Q: What are we starting from, and how does it sit?

A: An antibody Fv meets a bacterial ChrR-like cupin domain-containing protein. Every structure and outcome here is computed, not measured.

Q: Here are the sequences, numbered sequentially along each chain.

Target: MSEQSFIDPGTVDWAVLDALPGVSLLPLAEPVGGGSIHRARLAAGTTIPAHTHPADEFVLVLSGKLETGGRPCQAGTFWRVPAGVRQGPHVALDAVELLTVRLGPMGEFEAS

Starting design: VH: QVQLQESGPGLVAPSQSLSITCTVSGFSLTDYIVNWVRQPPGKGLEWLGMIKHDGETSYNSALKSRLSISKDNSKSQVFLKMNSLHTDDTARYYCARLKFTYLDYWGQGTTLTVSS VL: DIVLTQSPASLSASVGETVTITCRASGNLFDFLAWYQQKQGKSPQLLVYYASNLADGVPSRFSGSGSGTQYSLKINSLQPDDFGSYYCQHSMNNRATFGGGTKLEIK

Backbone model:
Amino acid sequence: MSEQSFIDPGTVDWAVLDALPGVSLLPLAEPVGGGSIHRARLAAGTTIPAHTHPADEFVLVLSGKLETGGRPCQAGTFWRVPAGVRQGPHVALDAVELLTVRLGPMGEFEAS
Amino acid sequence: QVQLQESGPGLVAPSQSLSITCTVSGFSLTDYIVNWVRQPPGKGLEWLGMIKHDGETSYNSALKSRLSISKDNSKSQVFLKMNSLHTDDTARYYCARLKFTYLDYWGQGTTLTVSS
Amino acid sequence: DIVLTQSPASLSASVGETVTITCRASGNLFDFLAWYQQKQGKSPQLLVYYASNLADGVPSRFSGSGSGTQYSLKINSLQPDDFGSYYCQHSMNNRATFGGGTKLEIK
Repeated sequence: MSEQSFIDPGTVDWAVLDALPGVSLLPLAEPVGGGSIHRARLAAGTTIPAHTHPADEFVLVLSGKLETGGRPCQAGTFWRVPAGVRQGPHVALDAVELLTVRLGPMGEFEAS
Repeated sequence: QVQLQESGPGLVAPSQSLSITCTVSGFSLTDYIVNWVRQPPGKGLEWLGMIKHDGETSYNSALKSRLSISKDNSKSQVFLKMNSLHTDDTARYYCARLKFTYLDYWGQGTTLTVSS
Repeated sequence: DIVLTQSPASLSASVGETVTITCRASGNLFDFLAWYQQKQGKSPQLLVYYASNLADGVPSRFSGSGSGTQYSLKINSLQPDDFGSYYCQHSMNNRATFGGGTKLEIK
């Protein structure tokens, strides 16, 4: 039976993305209809390569400063990436945390 | 063209040590993580460990005390060493390249037989 | 550590049938789930990455799906060449994890 569910800080461990040094993820919800809802932590200087998702993605900067596709962003900045639209690269200028909601499959990352 | 090729001794006695070399071409070991995976006859895939861009390593916790992975970036070679072999270590040994979270290229593997 | 549980461990099916293999994870994989095909005597070959992306050269009768902790590989219209073993895999946190494998036998 589906009901309201909760993830409290400290009850789920961060998972390190080994191939992208400085990137770690915290799962928040099991997706409905596919996708992922998670927090992302980027160490200063970290780059996430440009990529495309076949579904909409929404991002909120929770803390820190980054550039996405060269556009500066800071805490409180929100962006939507429509399905099929290229985003990034994302470059953390200091330590960054993001909230990410992706409404479908991951898609592809470009080789750096 | 990306390639990985394992070479090893084939047959080793129990209690001895294993040394297998993975020679890579078509990419730089400073850009990609390489993993070691083995498969005992008739069984599934077992991850052994990895060596990262900067040379940092991590290992299967059950085997960590017997494993050592190293590399020579200039020779495009990754090395797997395993000590204190027993017959259960009989398997085909693979090296494979990690692209983000998946192993996109695998070597053909080399068979190690540990014969008592 | 993440544990991947594949089912079934083995199955038999006829040419032309459709089969589904499942992979359940002990924690969220963020869609970082890959599928490999291993034909007898050969190295594993990448079939699917990021849960649903087909690797280059993989026929469209293969499809991957799933998110979070539940993933599937579907093979439509089985061909004789599909005989072999299938593995799911995940890699994060300084390790890679494989499912136990599924042996697919063609009747």

A: Binder residues are marked heavy or light; the rest are the target's. Heavy CDRs and light CDR-L3 gather around the Ala15 to Pro21 loop, where heavy Lys52 forms a salt bridge with Asp18. CDR-L1 covers the Leu25 to Pro27 strand and pairs light Asp31 with Arg102, while CDR-L2 meets the Met106 to Phe109 loop.

Q: The first round is heavy F100I with light N53S/N94G. Heavy Phe100 rests against Ala19, Leu20, Pro49 and Phe109; light Asn53 hydrogen-bonds to the Gly107 backbone, and light Asn94's backbone to Asp18. Is this likely to hurt?

A: Yes, predicted binding falls sharply, and no reliable pose emerges. Shortening one side chain may cost a hydrogen bond, and glycine may loosen CDR-L3, but the changes cannot be separated.

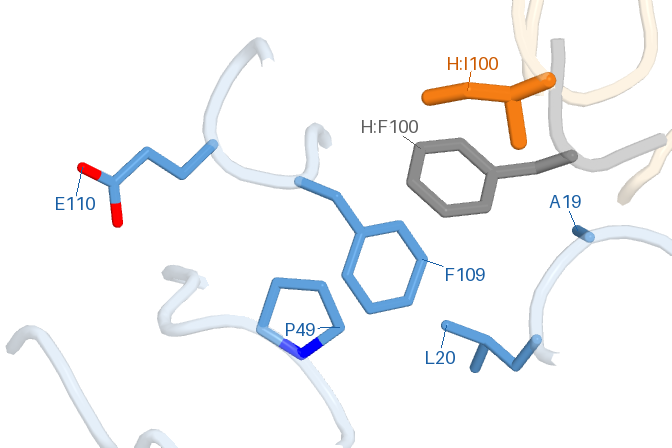
Heavy F100I beside Ala19, Leu20, Pro49 and Phe109, with the old side chain gray, the new one orange and target residues blue, as in every close-up. The close-ups each come from a single predicted structure, whose polar contacts are dashed; only those that persist from model to model count as bonds in the text.

Q: Heavy His53 lies against Ala19 and Pro21. What is the effect of heavy H53Y/F100T?

A: Positive, as predicted, so this becomes the running best. Heavy Tyr53 keeps those contacts and hydrogen-bonds to the Ala19 backbone. Heavy Thr100 only grazes Ala19, and light Met92 leaves Leu25. The new bond may help, though neither change is isolated.

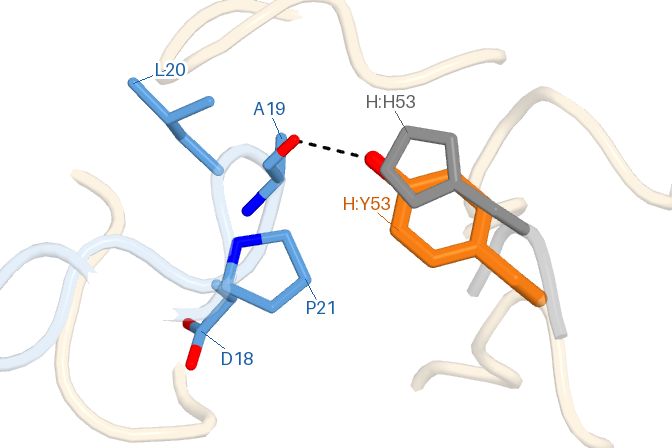
Heavy H53Y beside Asp18, Ala19, Leu20 and Pro21.

Q: Heavy Ile33 contacts Asp18 and Ala19, and heavy Thr101 brushes Leu17. True or false: heavy I33V/T101S costs binding.

A: True, the predicted loss is large, with no dependable pose. Each change removes a methyl group, which perhaps loosens the fit around this loop.

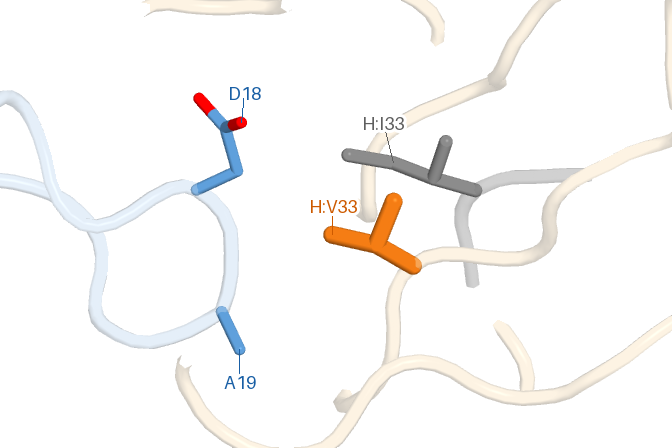
Heavy I33V beside Asp18 and Ala19.

Q: Light Tyr50 leans on Met106 and Phe109, while light Ser91 hardly reaches Asp18. What's the outcome of light Y50A/S91I?

A: A large predicted reduction, leaving the pose uncertain. Alanine cannot cover that hydrophobic pair as a ring does, though the branched isoleucine could also be responsible.

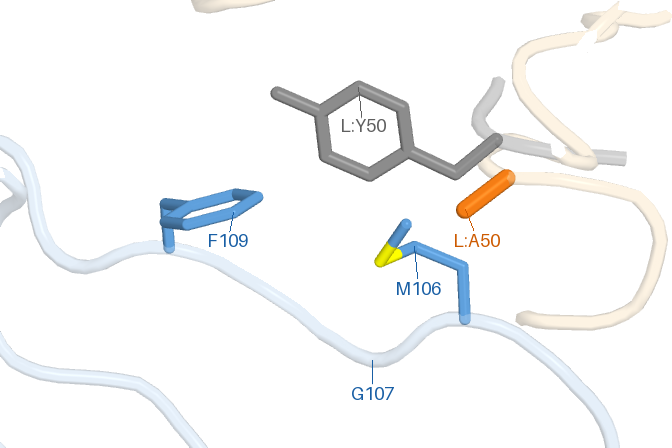
Light Y50A beside Met106, Gly107 and Phe109.

Q: Heavy Thr100 skims Ala19. Light Asn93 touches Ala15 and hydrogen-bonds to the Val16 backbone and Asp18. Tell me whether heavy T100N with light N93A affects binding.

A: It seems to: modelled binding weakens greatly, and the complex has no trustworthy arrangement. Alanine keeps its backbone but loses the side-chain amide, a plausible cause that remains entangled with the heavy change.

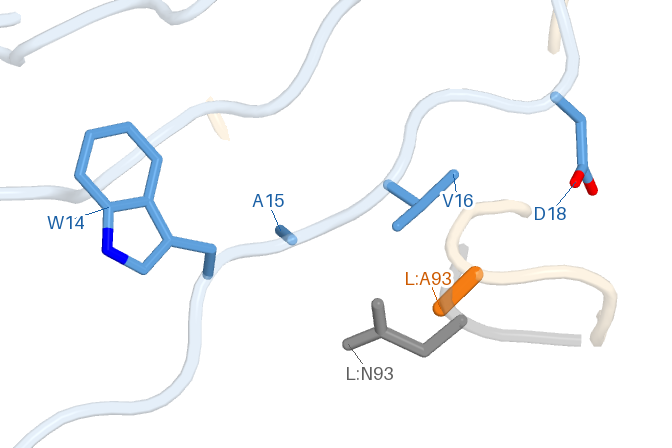
Light N93A beside Trp14, Ala15, Val16 and Asp18.

Q: Light Asn53 now hydrogen-bonds to Glu108 as well as the Gly107 backbone. Is light N53Y likely to hurt?

A: Yes, this change alone is predicted to hurt badly, and no clear pose remains. A bulky ring probably cannot reproduce the compact amide's bonding geometry.

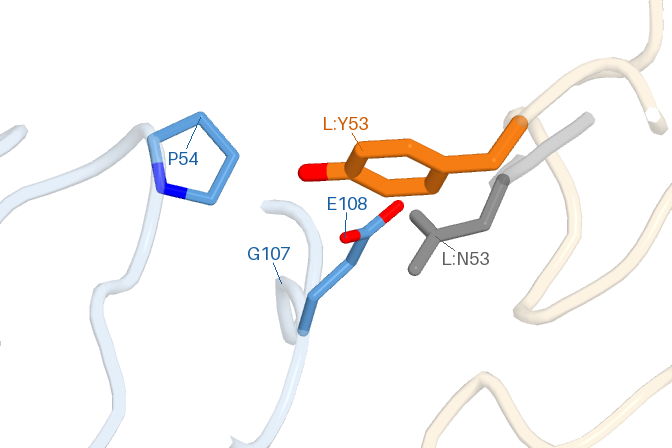
Light N53Y beside Gly107 and Glu108.

Q: Heavy Lys52 touches Asp18 and pairs with its charge. What does heavy K52H do?

A: Neutral, by prediction, so the running best stands. Histidine stays against Asp18 without the salt bridge, suggesting that this charge pair is dispensable here.

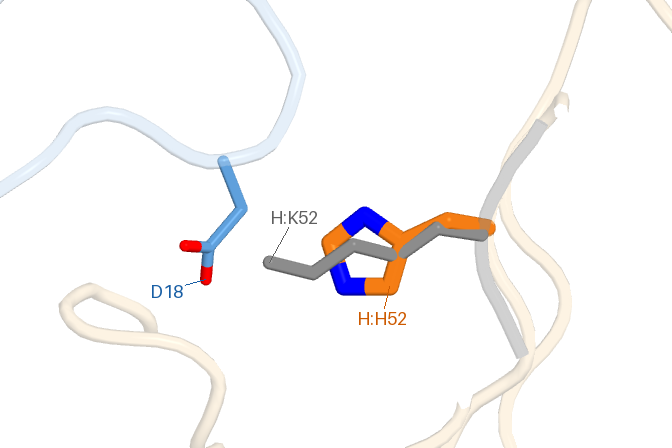
Heavy K52H beside Asp18.

Q: Heavy Tyr53 meets Ala19 and Pro21, light Phe30 covers Leu25, Leu26, Pro27 and His38, and light Arg95 grazes Asp18. True or false: heavy Y53W with light F30H/R95H costs binding.

A: True, much is predicted to be lost, and the pose is unresolved. Polar histidine may suit that largely hydrophobic patch poorly, but either other change could contribute.

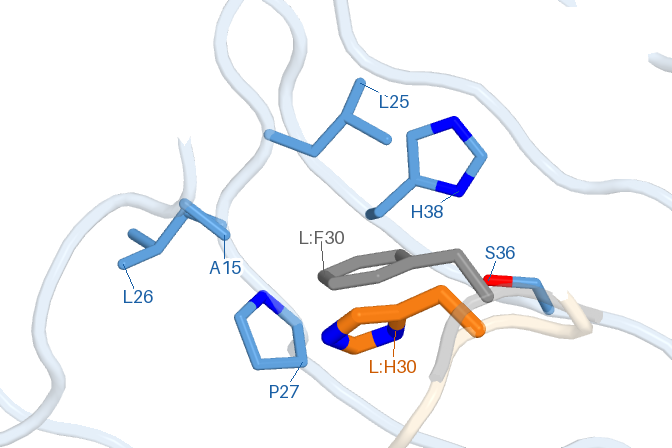
Light F30H, overlaid on the earlier design's pose, beside Leu25, Leu26, Pro27 and His38.

Q: Heavy Leu98 only just reaches Ala19, as light Ser91 does Asp18. What's the outcome of heavy L98F with light S91K?

A: No meaningful predicted shift, and neither is kept. Heavy Phe98 makes no lasting contact. Light Lys91 forms a salt bridge with Asp18, and heavy Thr100 and Thr101 gain contacts on that loop. However, heavy Lys52 loses its bridge, heavy Ile33 leaves Asp18 and heavy Tyr53 loses its hydrogen bond, so gains and losses may cancel.

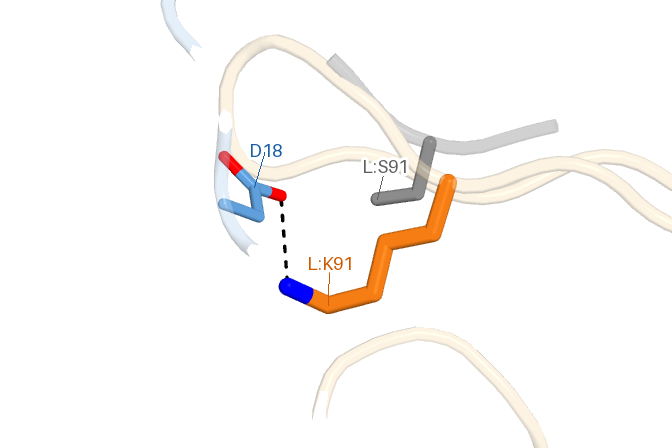
Light S91K beside Asp18.

Q: Light Phe32 sits among Leu17, Leu25 and Met106. Tell me whether light F32W affects binding.

A: It seems to: computed binding drops steeply, with no convincing pose. The larger indole probably overfills this hydrophobic space.

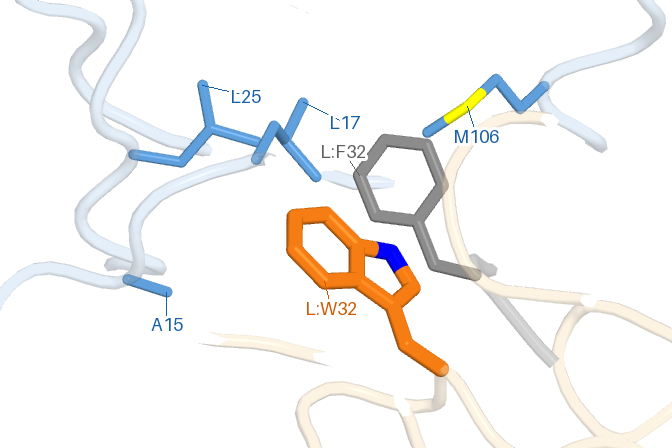
Light F32W beside Leu17, Leu25 and Met106.

Q: Light Phe30 covers Leu25 through Pro27 and His38, light Met92 spans Ala15 through Leu17, and light Asn94's backbone bonds to Asp18. Is light F30L/M92F/N94Q likely to hurt?

A: No, it is predicted to help, and all three enter the running best. Light Leu30 gives up Leu26 and light Phe92 gives up Val16, while light Gln94 keeps the backbone bond and also rests against Asp18. The fit may be better overall, but no single change can take credit.

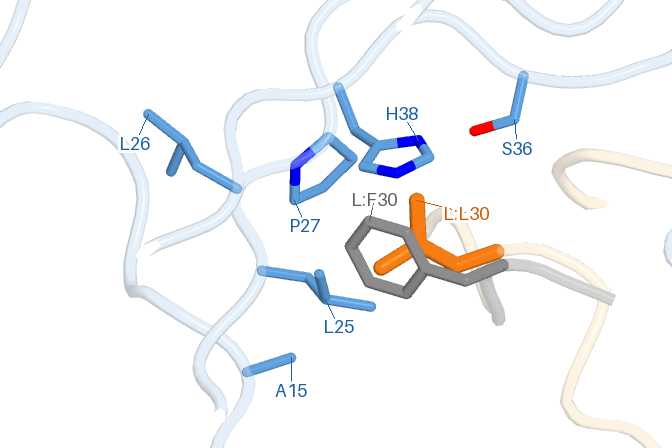
Light F30L beside Leu25, Leu26, Pro27 and His38.

Q: Light Leu30 touches Leu25, Pro27 and His38, light Asp31 pairs with Arg102, and light Phe92 meets Ala15 and Leu17. What is the effect of light L30F/D31E/F92M?

A: Negative, strongly so in the prediction. Those contacts persist, light Glu31 adds Met106 and light Tyr49 gains Glu108. Yet heavy Ile33 leaves Asp18 and Ala19, and heavy Lys52 loses its bridge. The longer acid might shift the whole Fv, although the two reversions confound that reading.

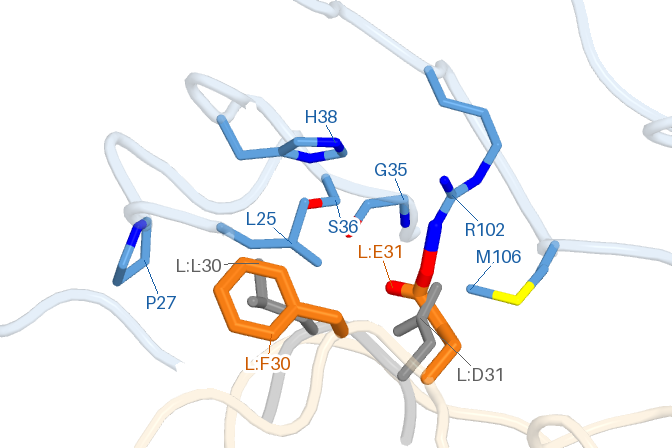
Light L30F/D31E beside Leu25, Pro27, His38, Arg102 and Met106.

Q: Light Leu30 still sits against Leu25, Pro27 and His38. True or false: light L30M costs binding.

A: False; predicted binding improves, and the running best takes methionine. It touches the same residues, so local contacts don't explain the gain. Elsewhere, heavy Tyr53 bonds to the Asp18 backbone and light Phe32 leaves Leu17. A flexible, unbranched chain may let the Fv settle better.

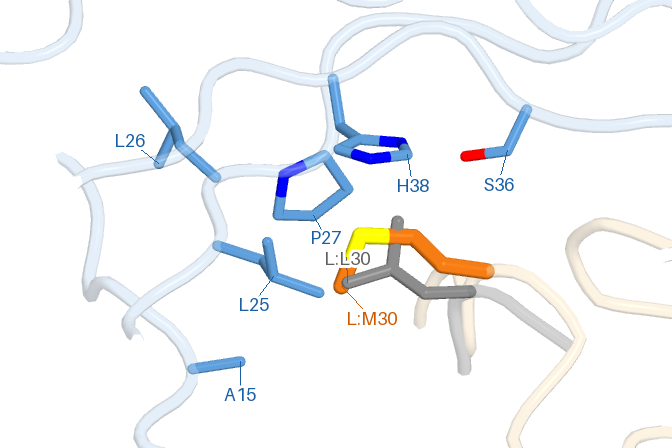
Light L30M beside Leu25, Pro27 and His38.

Q: Heavy Tyr53 holds the Asp18 backbone and Pro21, light Met30 covers Leu25, Pro27 and His38, and light Asn53 bonds to Gly107. What's the outcome of heavy Y53S with light M30L/N53S?

A: A large predicted reduction. Heavy Ser53 has no stable contact, light Ser53 merely brushes Gly107, and light Leu30 keeps the same neighbours. Heavy Lys52's bridge and light Ser67's hold on Glu30 also go. The serines are probably too short, and leucine has already ranked below methionine.

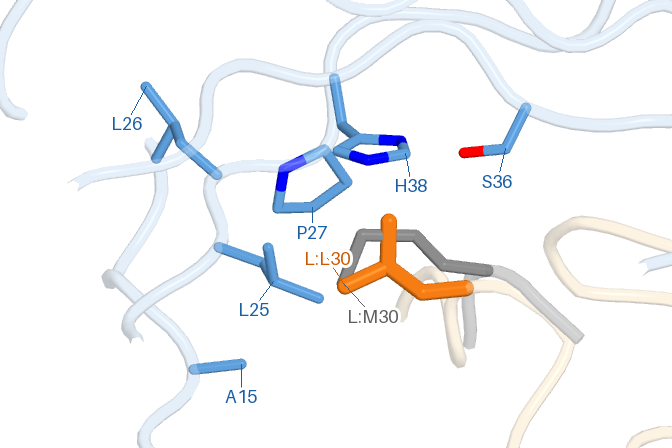
Light M30L beside Leu25, Pro27 and His38.

Q: Heavy Ile33 contacts Asp18 and Ala19, light Tyr49 skims Glu108, and light Asn93 touches Ala15 and bonds to Trp14, Val16 and Asp18. Tell me whether heavy I33R with light Y49N/N93Y affects binding.

A: It seems to: predicted binding weakens severely, without a credible pose. Arginine or tyrosine may crowd the loop around Asp18, but the cause is not isolated.

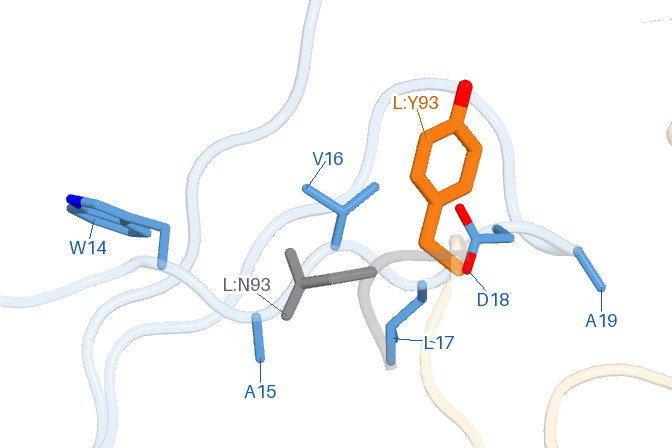
Light N93Y, overlaid on the earlier design's pose, beside Trp14, Ala15, Val16 and Asp18.

Q: Which design is best overall?

A: The one carrying heavy H53Y/F100T and light F30M/M92F/N94Q. It is predicted to bind far better than the start, with a confidently modelled interface.

Final design: VH: QVQLQESGPGLVAPSQSLSITCTVSGFSLTDYIVNWVRQPPGKGLEWLGMIKYDGETSYNSALKSRLSISKDNSKSQVFLKMNSLHTDDTARYYCARLKTTYLDYWGQGTTLTVSS VL: DIVLTQSPASLSASVGETVTITCRASGNLMDFLAWYQQKQGKSPQLLVYYASNLADGVPSRFSGSGSGTQYSLKINSLQPDDFGSYYCQHSFNQRATFGGGTKLEIK

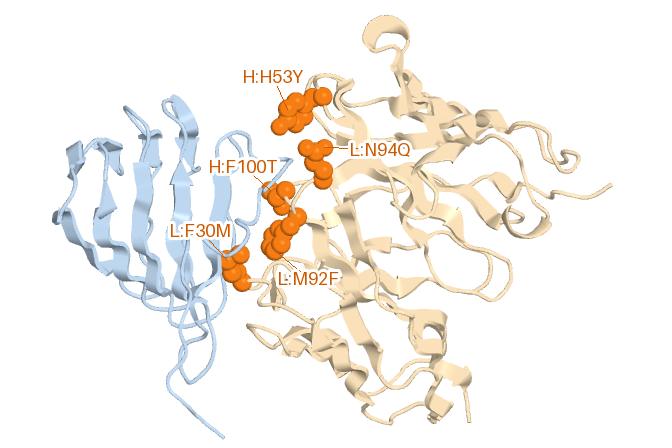
The whole final complex, target pale blue and binder pale orange, with side chains that differ from the start as orange spheres.

Q: What does this target want from a binder?

A: The predictions favor well-sized hydrophobic side chains bordered by hydrogen bonds to the target's backbone. Single changes give the firmest lessons: methionine over leucine at light 30 against Leu25, Pro27 and His38, phenylalanine over tryptophan at light 32, and asparagine over tyrosine at light 53 by Gly107. Heavy 52 accepts lysine or histidine.

Combined changes more tentatively favor heavy Ile33, Tyr53 and Thr100 with light Phe92, Asn93 and Gln94 around the Asp18 loop, light Tyr50 over Met106 and Phe109, and light Asp31 facing Arg102. Avoid extra bulk at light 32 and 53, be wary of trimming side chains that hydrogen-bond to the backbone, and don't assume another salt bridge to Asp18 will raise predicted affinity.